The binder covers a surface of a Bacillota polymerase nucleotidyl transferase domain-containing protein where a leucine-bearing helix lies beside a strand and its neighbouring loops. All structures and binding outcomes described here are computed, and none is measured.

The target sequence is: MAPSIDQIVKGISIVAQEYPIKKAELFGSLARGQGRPDSDVDLLVEFTTPRVSLLTLNGVKYRLEELLGTEVDVVHGPLPKSSILEIDKRISVYGA

The starting minibinder, of 64 residues in three helices, is: SRYRRRFWELVGKILEIAEEYAKRNPDGYEEFERILDSFADEKGYLSVERLERLLATFKEIAAR

The two are predicted to dock like this:
């Protein structure tokens, strides 16, 4: 089963105690209300520092997967202007 | 997506090499971070293309 938005909010608030997360937004199929049981959790994540190590990105992804029981994609935000990702709907899940 | 799966595949490979390098070199993670910064763009982002170049370069450094 895909996690609820409430479960995502709770999961990321735990991870934010462990990693320097400033803000996070849900996007993709779950944000559009079109989630399937095998849907990924797609997160656009901003950090308190402008540069983010690969250890931090990897750590956030896998810690959230452990807590939520589903695949998580962590996109380093804010989106650069050159990004090919087009995000039509975003739901704030941390750091509003 | 296939792009995002490739992104994470590359991250995994790079971090595995960095871990092994750090076992052999006391300042290995610090050196890895300096090398990583040289491949990031001016705002600190790493595309799949940049990660591919980082992986290739770090393999050469770690093999020495």
């Amino acid at each position: 089963m895909a996690p609820s938005i409430d479960q995502i909010v709770k999961g990321i608030s735990i991870v934010a105690q462990e990693y320097p997360i400033k803000k996070a937004e849900l996007f993709g199929s779950l944000a559009r209300g079109q989630g399937r049981p095998d849907s990924d959790v797609d997160l656009l994540v901003e950090f308190t520092t402008p540069r983010v190590s690969l250890l931090t990105l990897n750590g956030v992804k896998y810690r959230l997967e452990e807590l939520l029981g589903t695949e998580v994609d962590v996109v380093h935000g804010p989106l650069p202007k050159s990004s090919i990702l087009e995000i039509d709907k975003r739901i704030s899940v941390y750091g509003a | 997506s296939r792009y995002r799966r490739r992104f994470w595949e590359l991250v995994g490979k790079i971090l595995e090499i960095a871990e092994e390098y750090a076992k052999r070199n006391p300042d290995g993670y610090e050196e890895f971070e300096r090398i990583l910064d040289s491949f990031a763009d001016e705002k600190g982002y790493l595309s799949v293309e940049r990660l591919e170049r980082l992986l290739a370069t770090f393999k050469e450094i770690a093999a020495r």

Target residues are identified as such throughout; all others belong to the binder. Initially, R4 and W8 meet the strand at target D73 and V74, several aliphatic side chains gather around target L54, and Y45 rests against target H76. Each round modifies the parent sequence, the best design so far, and its substitutions are carried forward only if predicted binding improves.

## Round 1: positions 11 and 51

The substitutions are V to I at position 11 and L to V at position 51. Both original residues contact target L54, and V11 also meets target N58. Against the parent sequence, the pair is predicted to lose heavily on binding. No reliable complex emerges, perhaps because packing around target L54 is sensitive to side-chain shape.

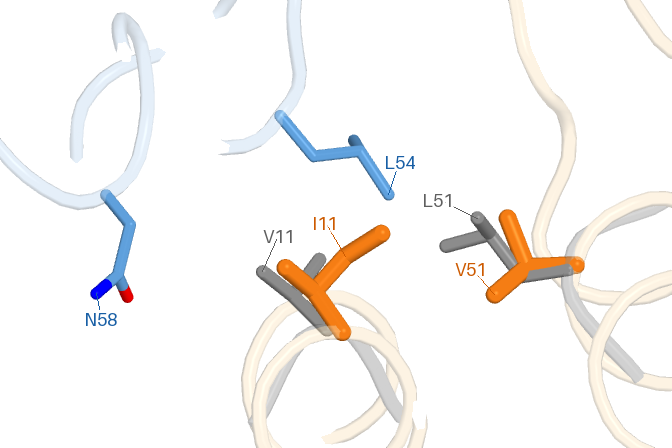
V to I at position 11 and L to V at position 51 are overlaid on the earlier pose, with old side chains gray, new ones orange, and target L54 and N58 blue. Dashes in these pictures mark polar contacts in a single prediction; a bond that most other predictions lack is treated as absent in the text.

## Round 2: positions 4 and 36

R to H at position 4 accompanies L to F at position 36. R4 forms a salt bridge with target D73 and a hydrogen bond to the target V74 backbone, while L36 contacts target L54. The modelling points to a large loss in affinity. The binder cannot be placed with confidence, plausibly because histidine lacks arginine's reach and dependable charge, although the bulkier phenylalanine may contribute.

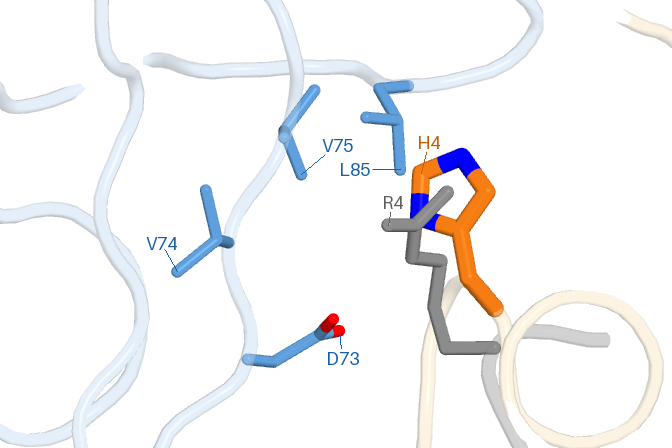
R to H at position 4 is shown near target D73, V74 and V75.

## Round 3: positions 32 and 40

This round combines F to V at position 32 with A to Y at position 40, whose original residues graze target L54 and R51, respectively. Predicted affinity is neither appreciably raised nor lowered. Y40 lies against target R51 and hydrogen-bonds to the target V52 backbone, but V32 makes no stable contact, and Y29 and L36 leave the target leucines. These gains and losses may cancel.

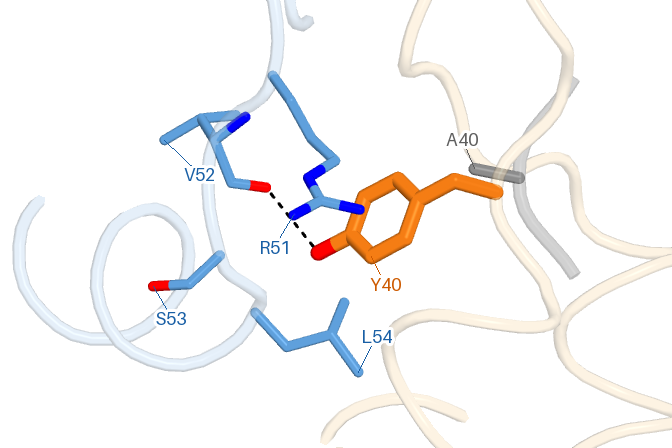
A to Y at position 40 is shown beside target R51 and V52.

## Round 4: positions 4 and 33

R to K at position 4 replaces the partner of target D73 and V74, and E to K at position 33 replaces a residue brushing target S53 and L55. The variant is computed to be strongly affinity-lowering and has no dependable binding mode. Lysine preserves the charge at position 4, so arginine's hydrogen-bonding geometry may matter, but the two effects are not separated.

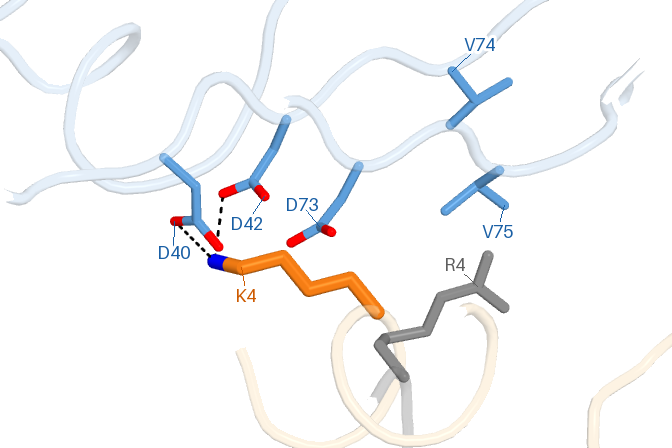
R to K at position 4 appears with target D40, D42, D73 and V74.

## Round 5: positions 15 and 37

L to F at position 15 is paired with D to E at position 37. L15 contacts target L54, L55 and N58, and D37 forms a salt bridge with target R51. The pair is expected to bind far less well than the parent sequence. No convincing complex results, and either enlarged side chain could disturb the fit.

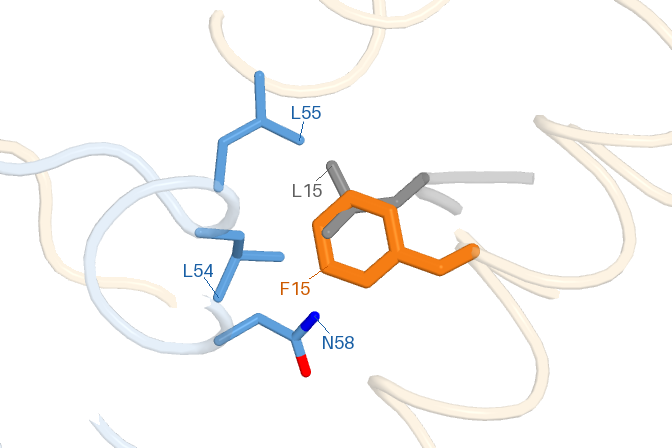
L to F at position 15 is shown with target L54, L55 and N58.

## Round 6: positions 18 and 43

The substitutions are A to L at position 18, which has no stable target contact, and K to R at position 43, which grazes target P50. The prediction is a gain in affinity, and this variant becomes the parent sequence. L18 remains off the interface and R43 only brushes target P50 and P80, so the contacts do not explain the gain.

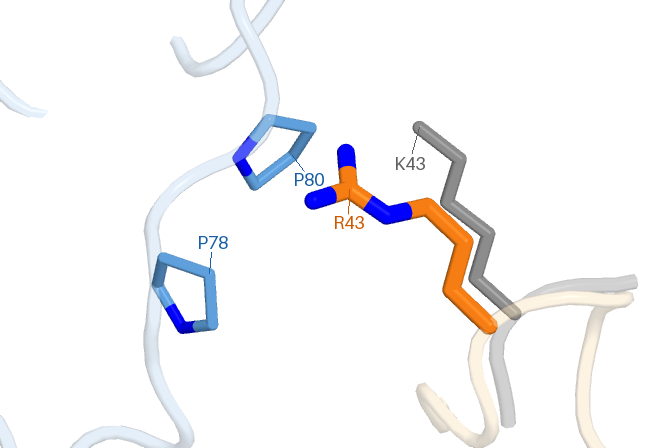
K to R at position 43 is shown near target P78 and P80.

## Round 7: positions 32 and 45

F to M at position 32 accompanies Y to N at position 45. In the parent sequence, F32 contacts target L54, while Y45 lies against target H76, P78 and P80 and hydrogen-bonds to the target P78 backbone. Predicted affinity is raised, and both substitutions are retained.

M32 has no stable target contact, whereas N45 hydrogen-bonds to target H76. The backbones of E42 and R43 gain hydrogen bonds to target R51 and V52, respectively. V11 regains contact with target L54, while I14, L15 and Y29 lose leucine contacts. A better-seated loop may outweigh that lost packing.

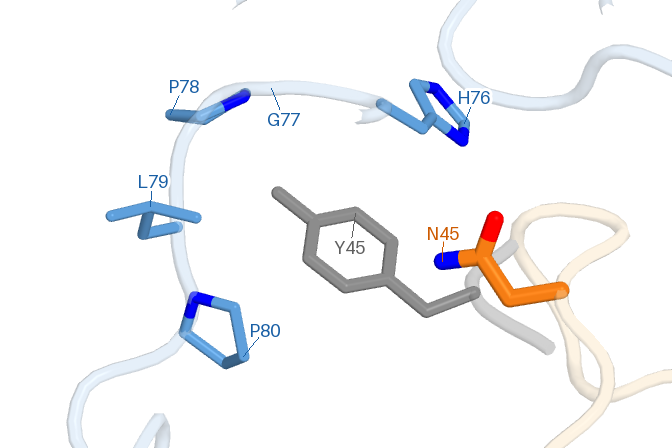
Y to N at position 45 appears beside target H76 through P80.

## Round 8: positions 33 and 45

E to Y at position 33 alters a contact with target L55, and N to L at position 45 replaces a hydrogen-bond partner of target H76. The variant is modelled as strongly affinity-lowering. Both new residues keep their packing partners, but leucine's side chain cannot hydrogen-bond, and R43 also loses its hold on target H76. Disruption of this polar network is a likely cause.

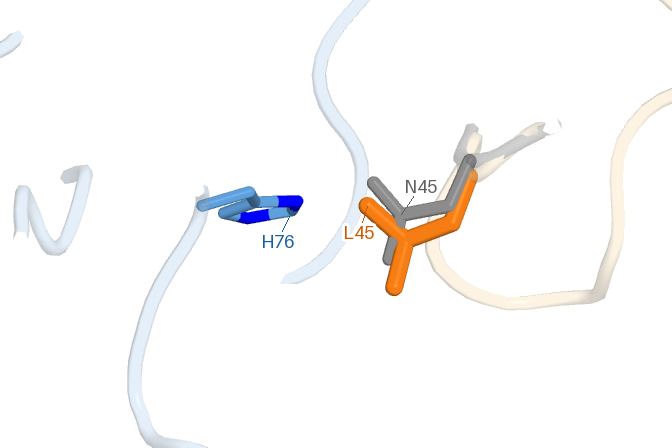
N to L at position 45 is shown against target H76.

## Round 9: positions 2 and 36

R to E at position 2, away from the interface, is combined with L to I at position 36, which contacts target L54. The pair is predicted to roughly tie with the parent sequence on binding. E2 stays clear of the target, I36 keeps the leucine contact, and Y29 regains target L55. Position 36 apparently tolerates a similarly sized aliphatic residue.

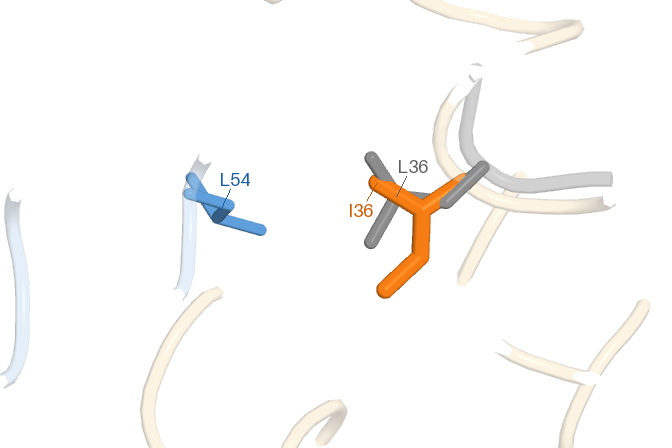
L to I at position 36 is shown against target L54.

## Round 10: positions 15 and 43

The substitutions are L to E at position 15 and R to E at position 43. L15 contacts target L55 and N58, while R43 hydrogen-bonds to target H76 and the backbone of target V52, G77 and P78. The modelling indicates a large loss in affinity, with no reliable placement of the binder. Glutamate probably suits neither site, being charged beside a leucine and unable to donate hydrogen bonds as arginine's side chain does.

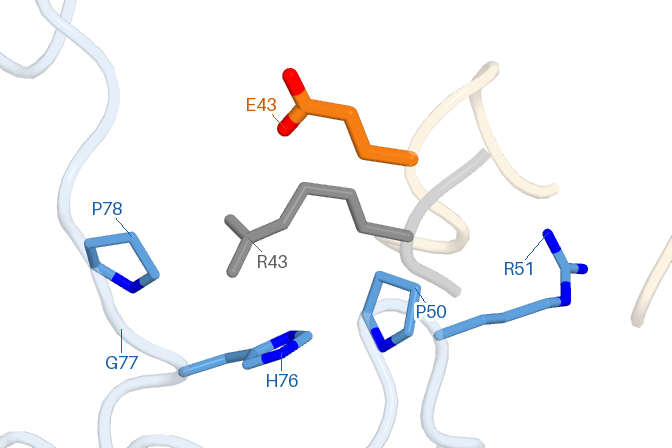
R to E at position 43 is overlaid on the earlier pose near target H76, G77 and P78.

## Round 11: positions 4 and 36

R to W at position 4 and L to F at position 36 replace residues contacting target D73 and V74, and target L54, respectively. Predicted affinity is sharply lowered. F36 still meets target L54, but W4 only rests on target V75, and W8 loses its hydrogen bond to target D73. The lost polar contacts with the strand seem the likelier explanation.

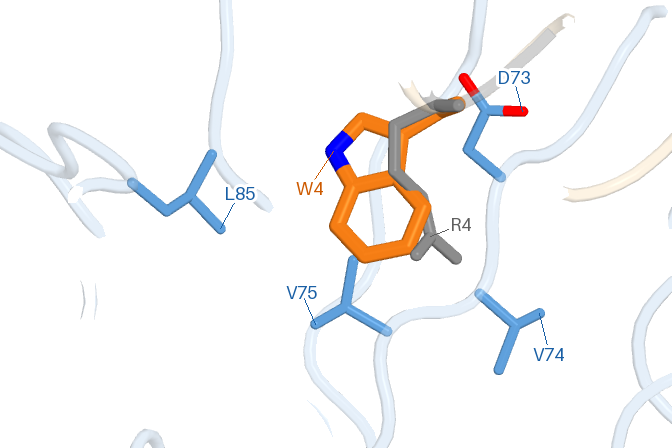
R to W at position 4 appears with target D73, V74 and V75.

## Round 12: positions 4 and 8

R to I at position 4 accompanies W to H at position 8. Both original residues engage target D73 and V74, and W8 also covers target L57, N58 and K61. The variant is computed to be strongly affinity-lowering and yields no trustworthy complex. Isoleucine cannot form the salt bridge, and histidine is probably too small to span the target helix and strand.

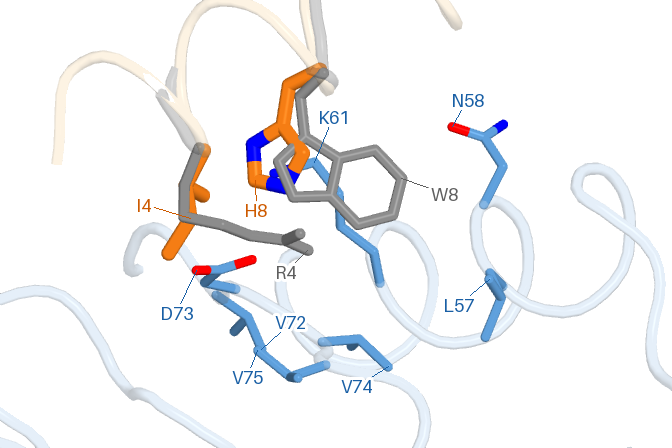
R to I at position 4 and W to H at position 8 are overlaid on the earlier pose near target L57, N58, K61, D73 and V74.

## Round 13: positions 44 and 46

G to P at position 44 is paired with L to G at position 46. G44 grazes target R51 and V52, and L46 contacts target L54. The pair is predicted to lose by a wide margin. Neither new residue holds a target contact. Although F39 reaches target L54 and D41 forms a salt bridge with target R51, the loop's backbone hydrogen bonds to target R51 and V52 disappear, suggesting an altered loop shape.

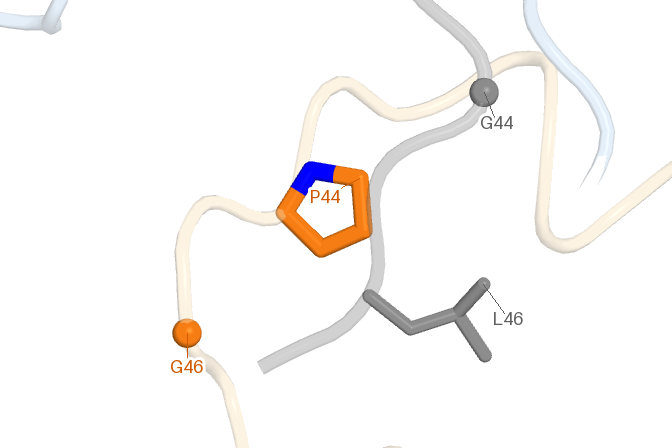
G to P at position 44 and L to G at position 46 are shown with the old binder overlaid on the new pose.

## Round 14: positions 46 and 51

L to A at position 46 and L to M at position 51 both involve neighbours of target L54, which L51 only grazes. The prediction is a large loss in affinity. A46 loses the contact while M51 takes it up, and the binder shifts. G44 gains a backbone hydrogen bond with target H76, but those from D41 and E42 to target R51 vanish. L46 may therefore help position the loop.

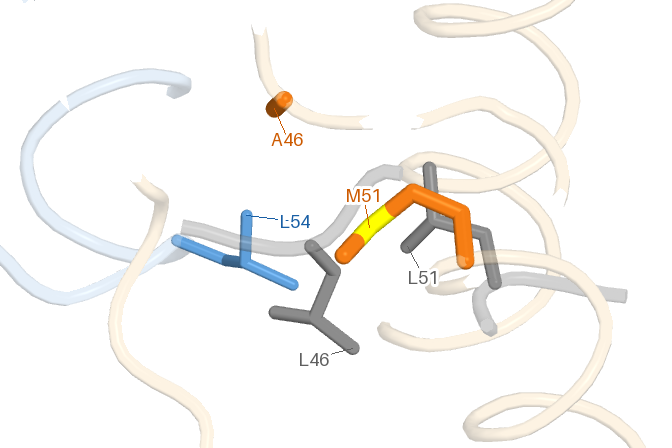
L to A at position 46 and L to M at position 51 appear with target L54.

## Round 15: positions 25 and 33

The substitutions are N to V at position 25, in a loop without stable target contact, and E to K at position 33, against target L55. Predicted affinity is raised, and the variant becomes the parent sequence. K33 keeps the same contact and V25 adds none, leaving the gain unexplained. That K33 is accommodated here suggests the loss in round 4 arose mainly from replacing R4.

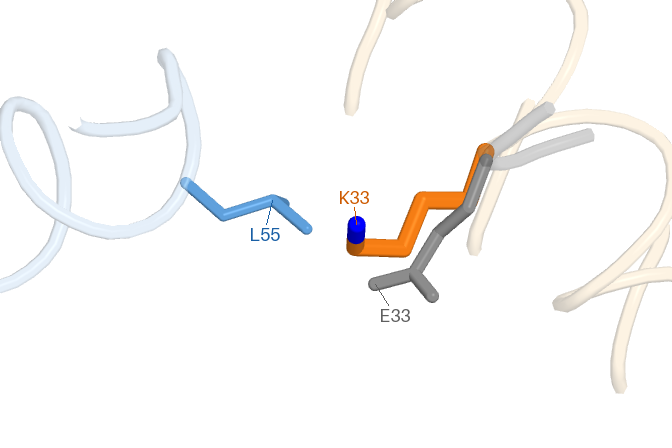
E to K at position 33 is shown against target L55.

## Round 16: positions 44 and 45

G to E at position 44 accompanies N to H at position 45. G44 brushes target R51, V52 and L54, and N45 hydrogen-bonds to target H76. The variant is modelled as strongly affinity-lowering. E44 makes no stable contact, H45 moves to target P80, and R43 loses its backbone bond with target V52. Packing around the target leucines also rearranges, possibly because the larger residues unseat the loop.

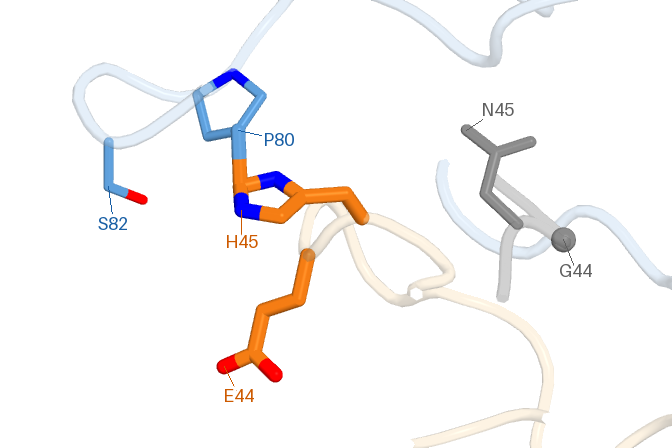
G to E at position 44 and N to H at position 45 appear near target P80 and S82, with the old binder overlaid on the new pose.

## Round 17: positions 15 and 44

L to R at position 15 alters a contact with target L55 and N58, and G to A at position 44 adds a methyl group near target R51, V52 and L54. The pair is expected to bind far less well than the parent sequence. The binder shifts, and R15 only skims target N58 and Y62. A44 forms a backbone hydrogen bond with target H76, while R43 loses its bonds to target V52 and H76. Either lost hydrophobic packing or loop displacement could be responsible.

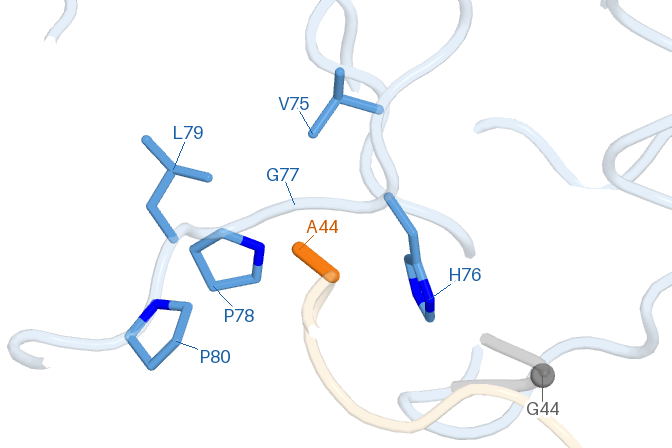
G to A at position 44 appears beside target V75 through P80, with the old binder overlaid on the new pose.

## What the predictions favor

The best design is that of round 15, which is predicted to bind far better than the start and carries L18, V25, M32, K33, R43 and N45.

Its sequence is: SRYRRRFWELVGKILEILEEYAKRVPDGYEEMKRILDSFADERGNLSVERLERLLATFKEIAAR

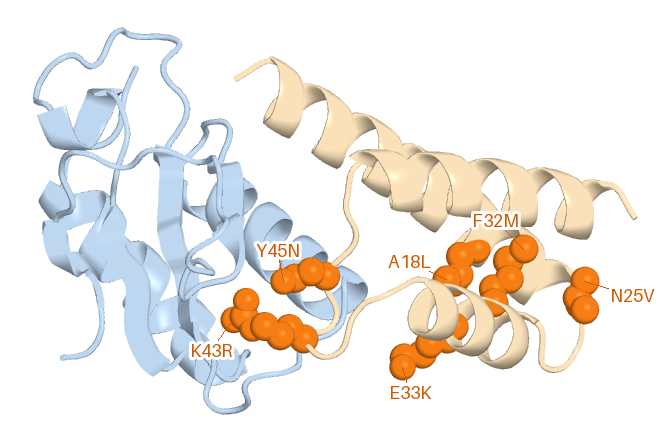
The final complex shows the target in pale blue and the binder in pale orange, with side chains that differ from the start as orange spheres.

At the target strand, the predictions favor R4, which pairs with target D73 and hydrogen-bonds to the target V74 backbone, together with W8, whose broad ring bridges to the target helix. Around target L54 and L55, they favor moderately sized aliphatic residues: V11, L15, L46, and leucine or isoleucine at position 36, with K33 alongside. In the binder loop, they favor R43 and N45 as hydrogen-bond partners for target H76, separated by a glycine that probably lets the backbone pair with target V52.

The changes to avoid are replacing R4, even with lysine, shrinking W8 or L46, placing charge or an aromatic ring at position 15, and disturbing the loop from R43 to N45. Because every substitution was made as one of a pair, these preferences for individual positions remain inferences.